The target is a DUF7684 domain-containing protein from Paludibacterium paludis.

Target sequence: MYRSNISVFSPTEPCSTAGLKKPFAVLLDTRDPLWADSTFLNQKVAELLDMGCRYYVCFGPQSEFVHDQIDDVILNRACEESVLTTFHDDEAITDVVNFFRVVAMSGMVGGLLLADDQKSWLGKL

Starting minibinder sequence: NPSVDEVLKRFIQYLSRRGGPLSYEEMVEIAREIVREIVGPDSEEAEEALRAVKKMYRKMRVR

Here is the predicted structure of the unmutated complex.
């Protein structure tokens, strides 16, 4: 089965080495409690914005909170390009992966998954 | 649902080109046009697609 180019990193790894060209979309596994840390969130979102991420898809029960915090970072940086964020707090992993591949990555050169629990995504991308 | 996925894709593509905030009323108008093009009017599939756009709209920000 053909799959789009989705690179997988942990949230604490520097993702600049992913070799992603802009624009790209990111899928954030916000089940990781690290996303509730505003210092981490601000720094990671700034890194992704500088790399050319234009779509942030947030997965998990706290995804709305994380999504709102990301939106604040985007607004404060006054980005010239349009940036989209969505949250997905009531979807199965397979459903959010389909949304990411088919909808969010549309028109993008690639996608990035940031997840600490990479096993839960294995075979589903 | 491939038809619903295509409607959502077209809506996202529209937002990316337009930029900026979209009122609920504007969203519904654009969504209805996209649904008509892809699914056709007045069917349960069309209603499902419109509901999907409305759900996504409530869960997104465009900056």
């Amino acid at each position: 089965m053909y799959r789009s180019n989705i690179s997988v990193f942990s949230p604490t790894e520097p993702c600049s080495t992913a070799g992603l060209k802009k624009p790209f979309a990111v899928l954030l596994d916000t089940r990781d409690p690290l996303w509730a840390d505003s210092t981490f969130l601000n720094q990671k979102v700034a890194e992704l914005l500088d790399m050319g991420c234009r779509y942030y898809v947030c997965f998990g029960p706290q995804s709305e909170f994380v999504h709102d915090q990301i939106d604040d970072v985007i607004l404060n940086r006054a980005c010239e390009e349009s940036v989209l964020t969505t949250f997905h707090d009531d979807e199965a992993i397979t459903d959010v992966v389909n949304f990411f591949r088919v909808v969010a990555m549309s028109g993008m050169v690639g996608g990035l998954l940031l997840a600490d629990d990479q096993k839960s995504w294995l075979g589903k991308l | 649902n491939p038809s619903v996925d295509e409607v959502l894709k077209r809506f996202i593509q529209y937002l990316s080109r337009r930029g900026g905030p979209l009122s609920y009323e504007e969203m519904v108008e654009i969504a209805r046009e996209i649904v008509r093009e892809i699914v056709g009017p007045d069917s349960e599939e069309a209603e499902e697609a419109l509901r999907a756009v409305k759900k996504m709209y409530r869960k997104m920000r465009v900056r």

All structures and outcomes here come from computation, and none has been measured in an experiment.

## Variant 1: S16L

Binder S16, in the first helix, only grazes target S82 and L84. What does S16L do?

Prediction: The variant far outperforms the starting design in silico and becomes the baseline. L16 packs against target R54 and L84, and its backbone hydrogen-bonds to R54. Leucine probably fills space that serine leaves empty.

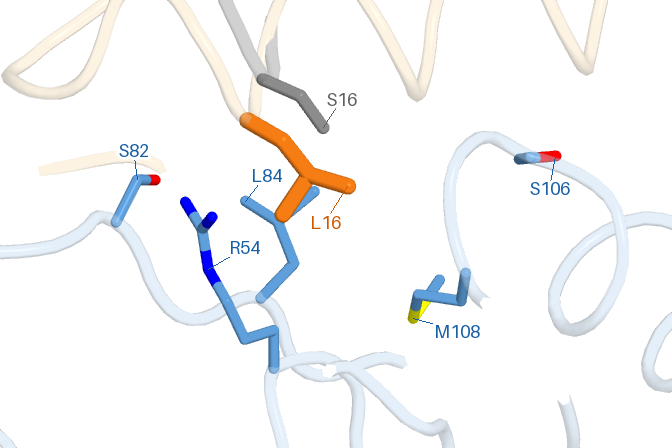
S16L near target R54, S82 and L84, with the old side chain gray, the new one orange and target residues blue. Throughout, dashed lines are the polar contacts of just the one model drawn; the description keeps to bonds found in a majority of the models.

## Variant 2: L16T

Binder L16 now rests on target R54 and L84. How does L16T compare?

Prediction: The loss is large, so leucine stays. T16 loses R54 and only brushes target S82 and L84, much as serine did. A short side chain apparently cannot span the gap.

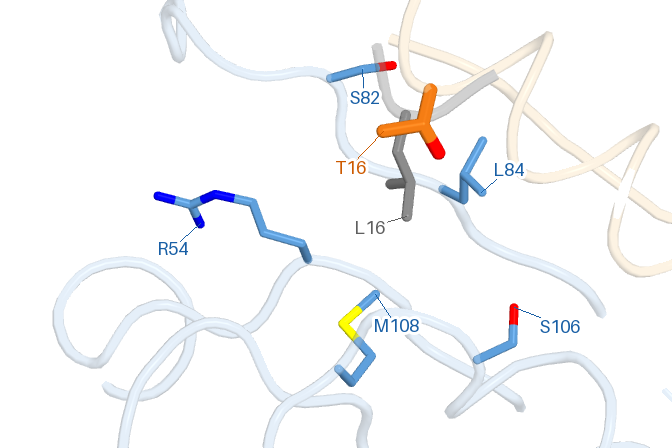
L16T beside target R54, S82 and L84.

## Variant 3: M60Y

Binder M60, in the binder's short strand, packs against target T86. What happens with M60Y?

Prediction: This variant underperforms the baseline by a wide margin in silico. Y60 contacts target L84 in place of T86. A rigid ring may fit poorly where flexible methionine can adapt.

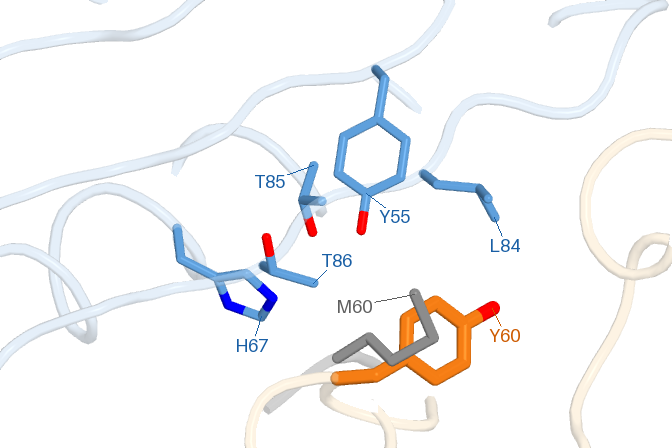
M60Y with target Y55, L84 and T86.

## Variant 4: Q13E+M56L

Binder Q13, in the first helix, touches target S106, while binder M56, in the third, touches target F99. What follows from Q13E+M56L?

Prediction: The pair brings a gain, and both edits enter the baseline. E13 still touches target S106, while L56 keeps F99 and adds T86. Branched leucine may fit this largely nonpolar patch more snugly, but neither edit is tested alone, so the credit cannot be assigned.

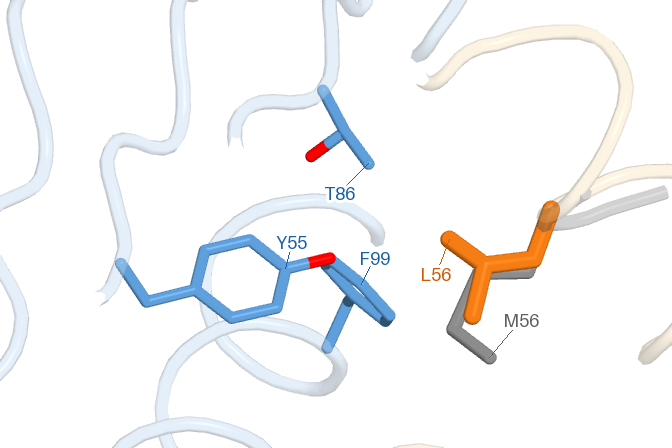
M56L with target Y55, T86 and F99.

## Variant 5: V62A

Binder V62, in the strand, has no steady target contact in this baseline. Does V62A matter?

Prediction: Performance is essentially unchanged, and valine stays. A62 makes no steady contact either, which suggests that this side chain contributes little.

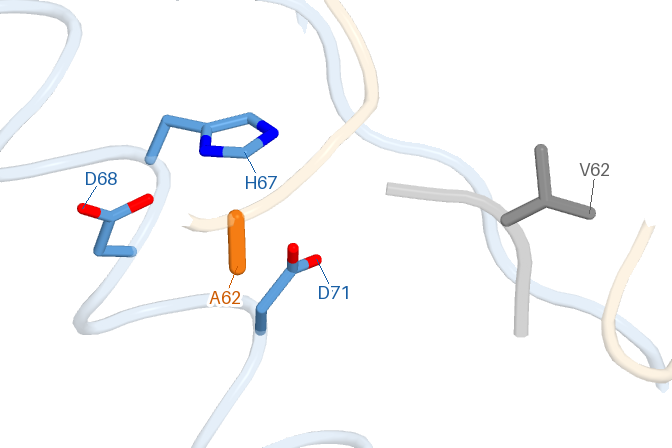
V62A near target H67, D68 and D71, with the old binder overlaid on the new pose.

## Variant 6: K9F+L16W

In the binder's first helix, K9 touches target S106 and L16 touches target R54 and L84. What comes of K9F+L16W?

Prediction: A large loss results. F9 keeps target S106, and W16 spreads over R54, Y55, S82, L84 and M108, but binder I12 and E13 lose hold of S106. The added bulk may displace the helix, though either edit could be responsible. Touching more residues does not guarantee a better fit.

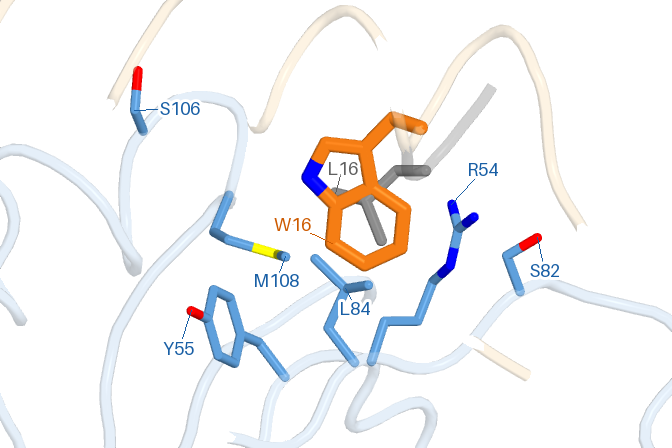
L16W among target R54, Y55, S82, L84 and M108.

## Variant 7: Y24D

Binder Y24, in the second helix, makes no steady contact with the target. What is the effect of Y24D?

Prediction: The variant outperforms the baseline in silico, and D24 is carried forward. It has no steady target contact either. Elsewhere, binder M60 gains packing against target Y55 and L84, and binder K59 trades a salt bridge to target E91 for one to D89. The effect seems indirect, and the contacts do not reveal its cause.

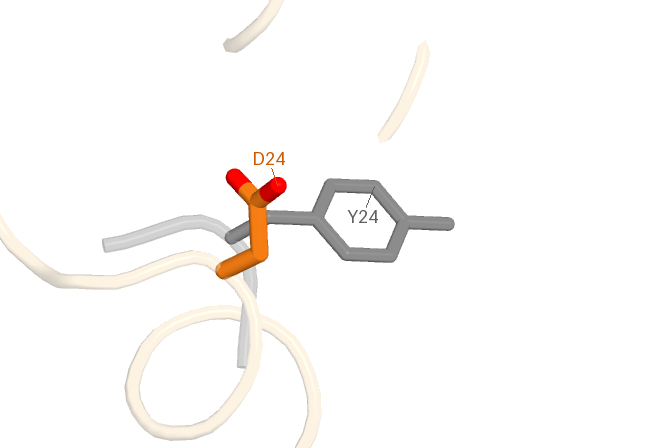
Y24D, with no target residue close enough to be drawn.

## Variant 8: V62Q

In the new baseline, binder V62 lies against target L84. How does V62Q fare?

Prediction: It underperforms in silico. Q62 leaves L84 and only skims target E64, H67, D68 and F87, while binder R61 loses its backbone hydrogen bond to target T85. The longer, polar side chain may unsettle the pairing between binder and target strands.

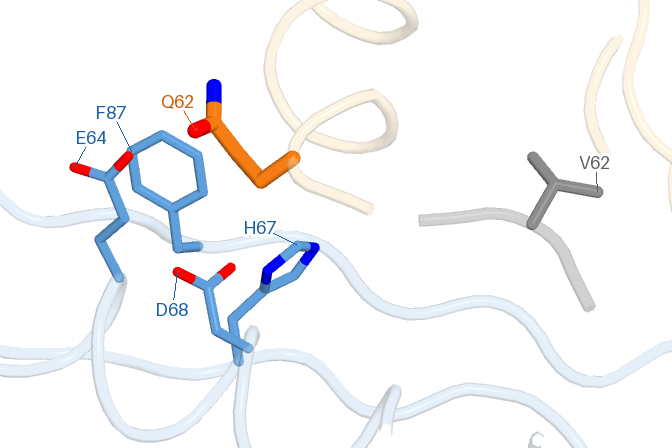
V62Q near target E64, H67, D68 and F87, with the old binder overlaid on the new pose.

## Variant 9: K59N+R61K

Binder K59, just before the strand, packs on target F87 and forms salt bridges with D89 and D90. Binder R61 packs on target H67 and D71 and forms a salt bridge with D68. Their backbones pair with target F87 and T85, respectively. What does K59N+R61K change?

Prediction: The result is level with the baseline, which is retained. K61 reproduces arginine's contacts. N59 gives up the salt bridges but keeps the packing and backbone bond to target F87, hinting that the charge at position 59 is dispensable.

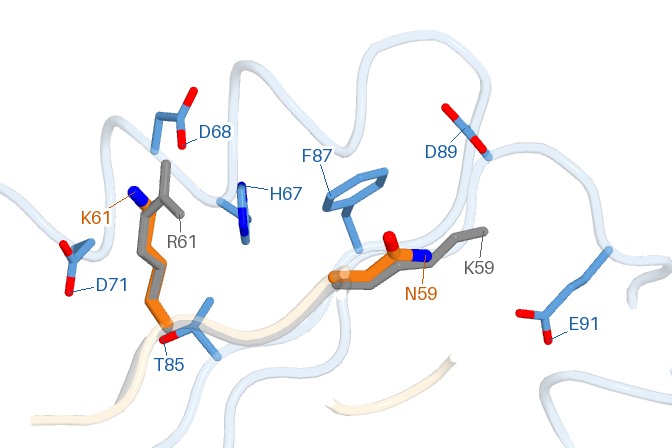
K59N+R61K with target H67, D68, D71, T85, F87 and D89.

## Variant 10: L8W

Binder L8, in the first helix, makes only glancing contact with target F99 and V102. What does L8W bring?

Prediction: There is no appreciable gain or loss, and leucine stays. W8 packs against target F99, as binder I12 now does, but binder E13 loses a hydrogen bond to the backbone of target G107. A large ring seems to fit here without a net benefit.

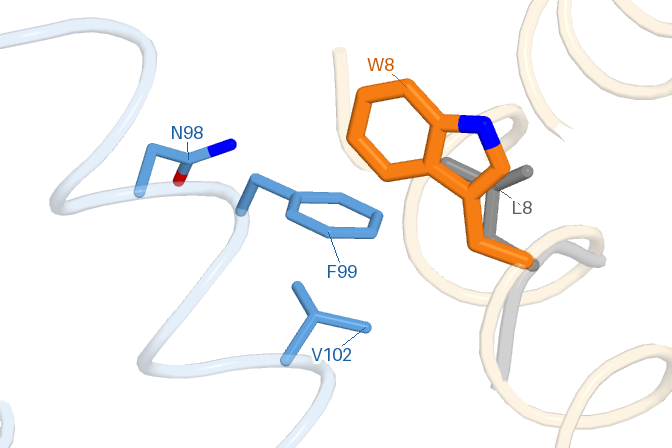
L8W beside target N98, F99 and V102.

## Variant 11: M60K

Binder M60 now nestles against target Y55, L84 and T86. How does M60K perform?

Prediction: It falls far below the baseline in silico. K60 has only faint contact with target L84 and T85, and binder L56 loses target T86. Lysine is long and flexible like methionine, but its charged tip probably cannot settle into this largely nonpolar site.

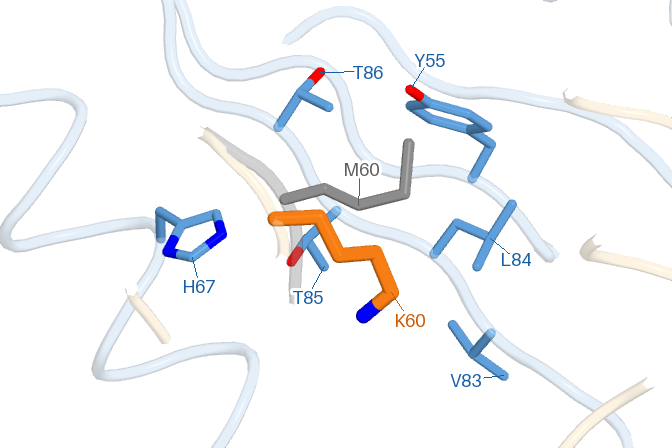
M60K with target Y55, L84, T85 and T86.

## Variant 12: L15G+R61Y

Binder L15, in the first helix, packs on target L84, while binder R61 engages target H67, D68, D71 and T85. What is the result of L15G+R61Y?

Prediction: Together they cause a large loss. G15 has just a backbone hydrogen bond to target S82, and Y61 loses arginine's partners, merely grazing L84. The backbone bond between binder K59 and target F87 also disappears. Glycine removes packing and may weaken the helix, while tyrosine may dislodge the strand, but their effects cannot be separated.

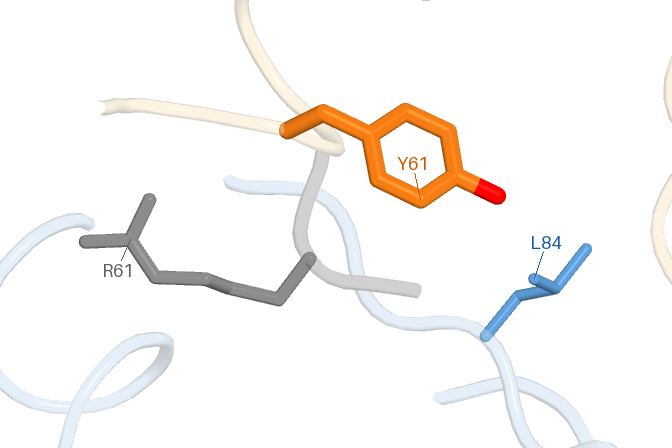
R61Y near target L84, with the old binder overlaid on the new pose.

## Variant 13: R61H

Binder R61 lies across target H67 and D71, with a salt bridge to D68. What about R61H?

Prediction: The variant matches the baseline in silico and is not adopted. H61 keeps the packing and the backbone bond to target T85, and replaces the salt bridge to D68 with a hydrogen bond. A full positive charge appears unnecessary if these partners stay engaged.

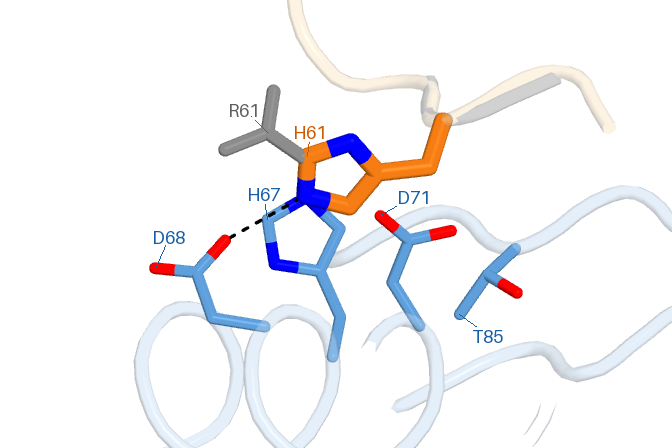
R61H with target H67, D68, D71 and T85.

## Variant 14: K59A

Binder K59 holds target F87 and pairs its charge with target D89 and D90. Where does K59A leave the design?

Prediction: Little changes, and lysine stays. A59 loses the salt bridges, preserves the packing and backbone bond to target F87, and adds a backbone hydrogen bond to H67. As with asparagine, the backbone's position seems to matter more than the charge.

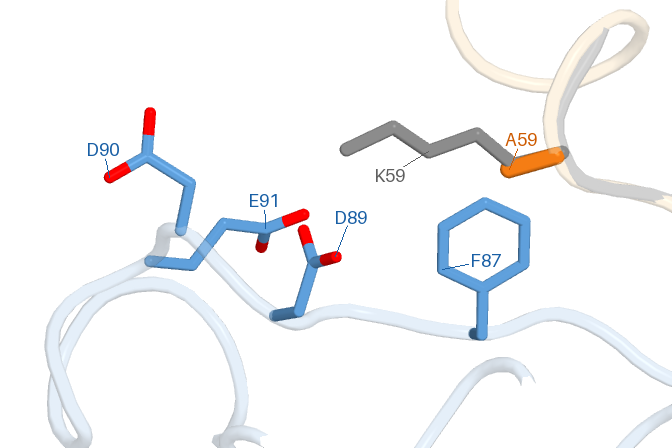
K59A near target F87, D89, D90 and E91.

## Variant 15: V62W

Binder V62 sits against target L84. What does V62W do there?

Prediction: The edit gives a loss. W62 still touches L84, but binder M60 no longer does, and binder R61 loses its packing on target D71. With alanine tolerated earlier and glutamine disfavored, a side chain larger than valine probably disturbs its strand neighbors.

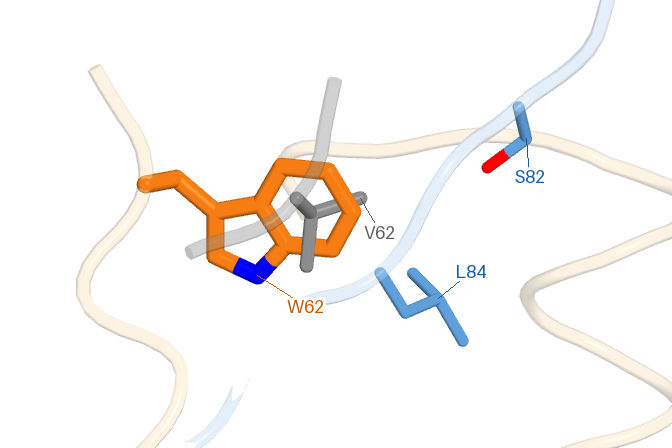
V62W beside target S82 and L84.

## Variant 16: G20Q+L56F

Binder G20, in a loop, lightly touches target S82, and binder L56 packs on target T86 and F99. How does G20Q+L56F compare?

Prediction: The pair underperforms the baseline in silico. Q20 has no steady target contact. F56 keeps target F99 but swaps T86 for H88, and binder M60 loses target L84. The ring may crowd this patch, or the loop may need glycine's flexibility; the variant cannot distinguish these explanations.

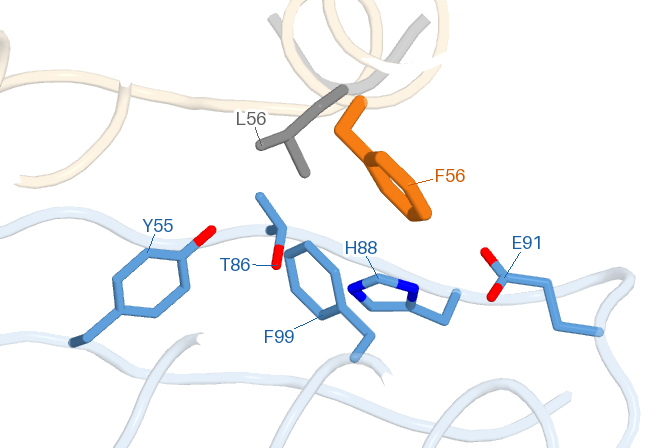
L56F with target T86, H88 and F99.

## Variant 17: L16R

Binder L16 packs against target R54 and L84. What happens with L16R?

Prediction: Performance holds about steady, and leucine remains. R16 exchanges that packing for hydrogen bonds to the backbone of target A104 and S106, while binder I12 shifts from target S106 to L84. Unlike serine and threonine, arginine apparently reaches far enough to find compensating partners.

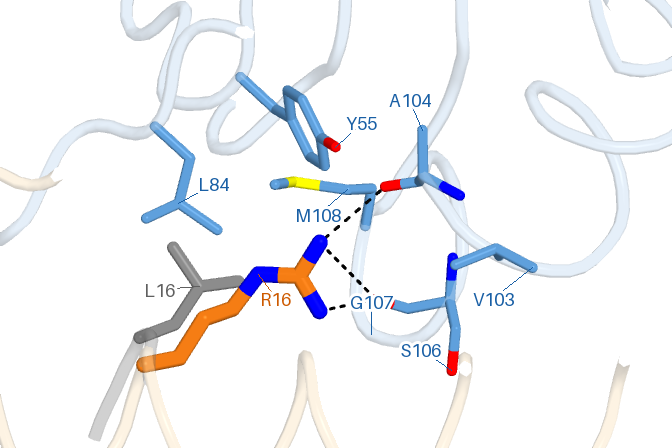
L16R near target L84, A104 and S106.

## Variant 18: M60N

Binder M60 contacts target Y55, L84 and T86. What follows from M60N?

Prediction: The variant underperforms heavily in silico. N60 hydrogen-bonds to the backbone of target T85 but loses methionine's packing, and binder R61 loses its own backbone bond to T85. Together with the tyrosine and lysine results, this suggests that the site needs a flexible, nonpolar side chain.

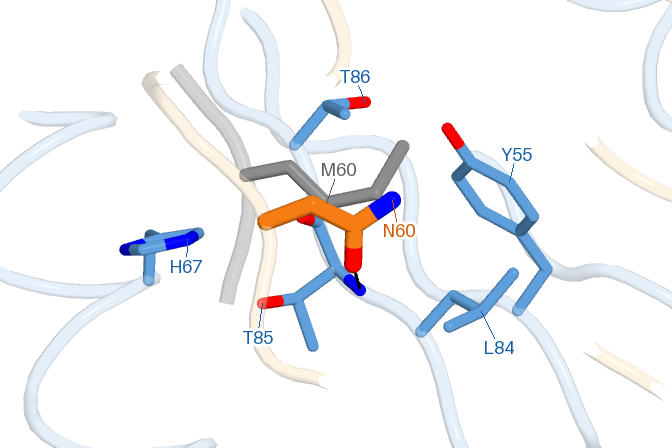
M60N with target Y55, L84, T85 and T86.

## Variant 19: R61K

Binder R61 packs on target H67 and D71, forms a salt bridge with D68 and pairs its backbone with T85. What does R61K do alone?

Prediction: The outcome is much the same as the baseline, so arginine stays. K61 preserves all these contacts, probably because it offers similar reach and the same charge.

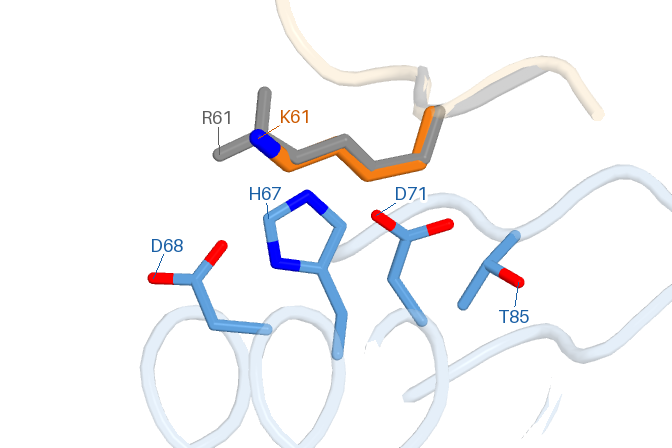
R61K with target H67, D68, D71 and T85.

## The final design

The best design carries Q13E+S16L+Y24D+M56L. It far outperforms the starting design in silico, and its interface is predicted with confidence.

Final sequence: NPSVDEVLKRFIEYLLRRGGPLSDEEMVEIAREIVREIVGPDSEEAEEALRAVKKLYRKMRVR

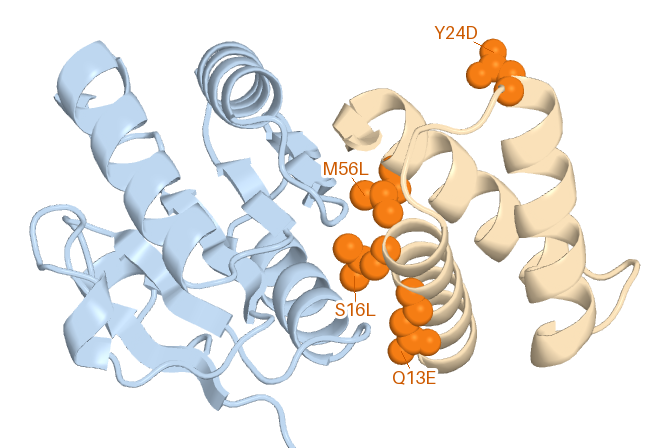
The whole final complex, with the target pale blue, the binder pale orange and the side chains that differ from the start as orange spheres.

## What the target wants

The predictions favor a binder that pairs its backbone with target V83, T85 and F87 and covers the patch around Y55, L84 and T86. Binder position 60 is especially demanding: methionine suits it, while tyrosine, lysine and asparagine each bring a large predicted loss. Position 16 favors a side chain with reach, either leucine packing on target R54 and L84 or arginine bonding to the target's backbone. Serine and threonine appear too short.

Binder position 61 accepts arginine, lysine or histidine, each engaging target H67, D68 and D71. Position 59 can lose its charge while keeping its hold on target F87, and position 62 is best kept small, avoiding glutamine and tryptophan. Binder E13 and L56 are favored as a pair, and D24 helps without steady target contact. Binder I12 and R63 also sit in the modelled interface, with R63 forming a salt bridge to target D71, but neither is varied.

Overall, the predictions favor snug packing and intact strand pairing over added bulk. No variant that introduces a large aromatic side chain gives a predicted gain, although several of these include a second edit.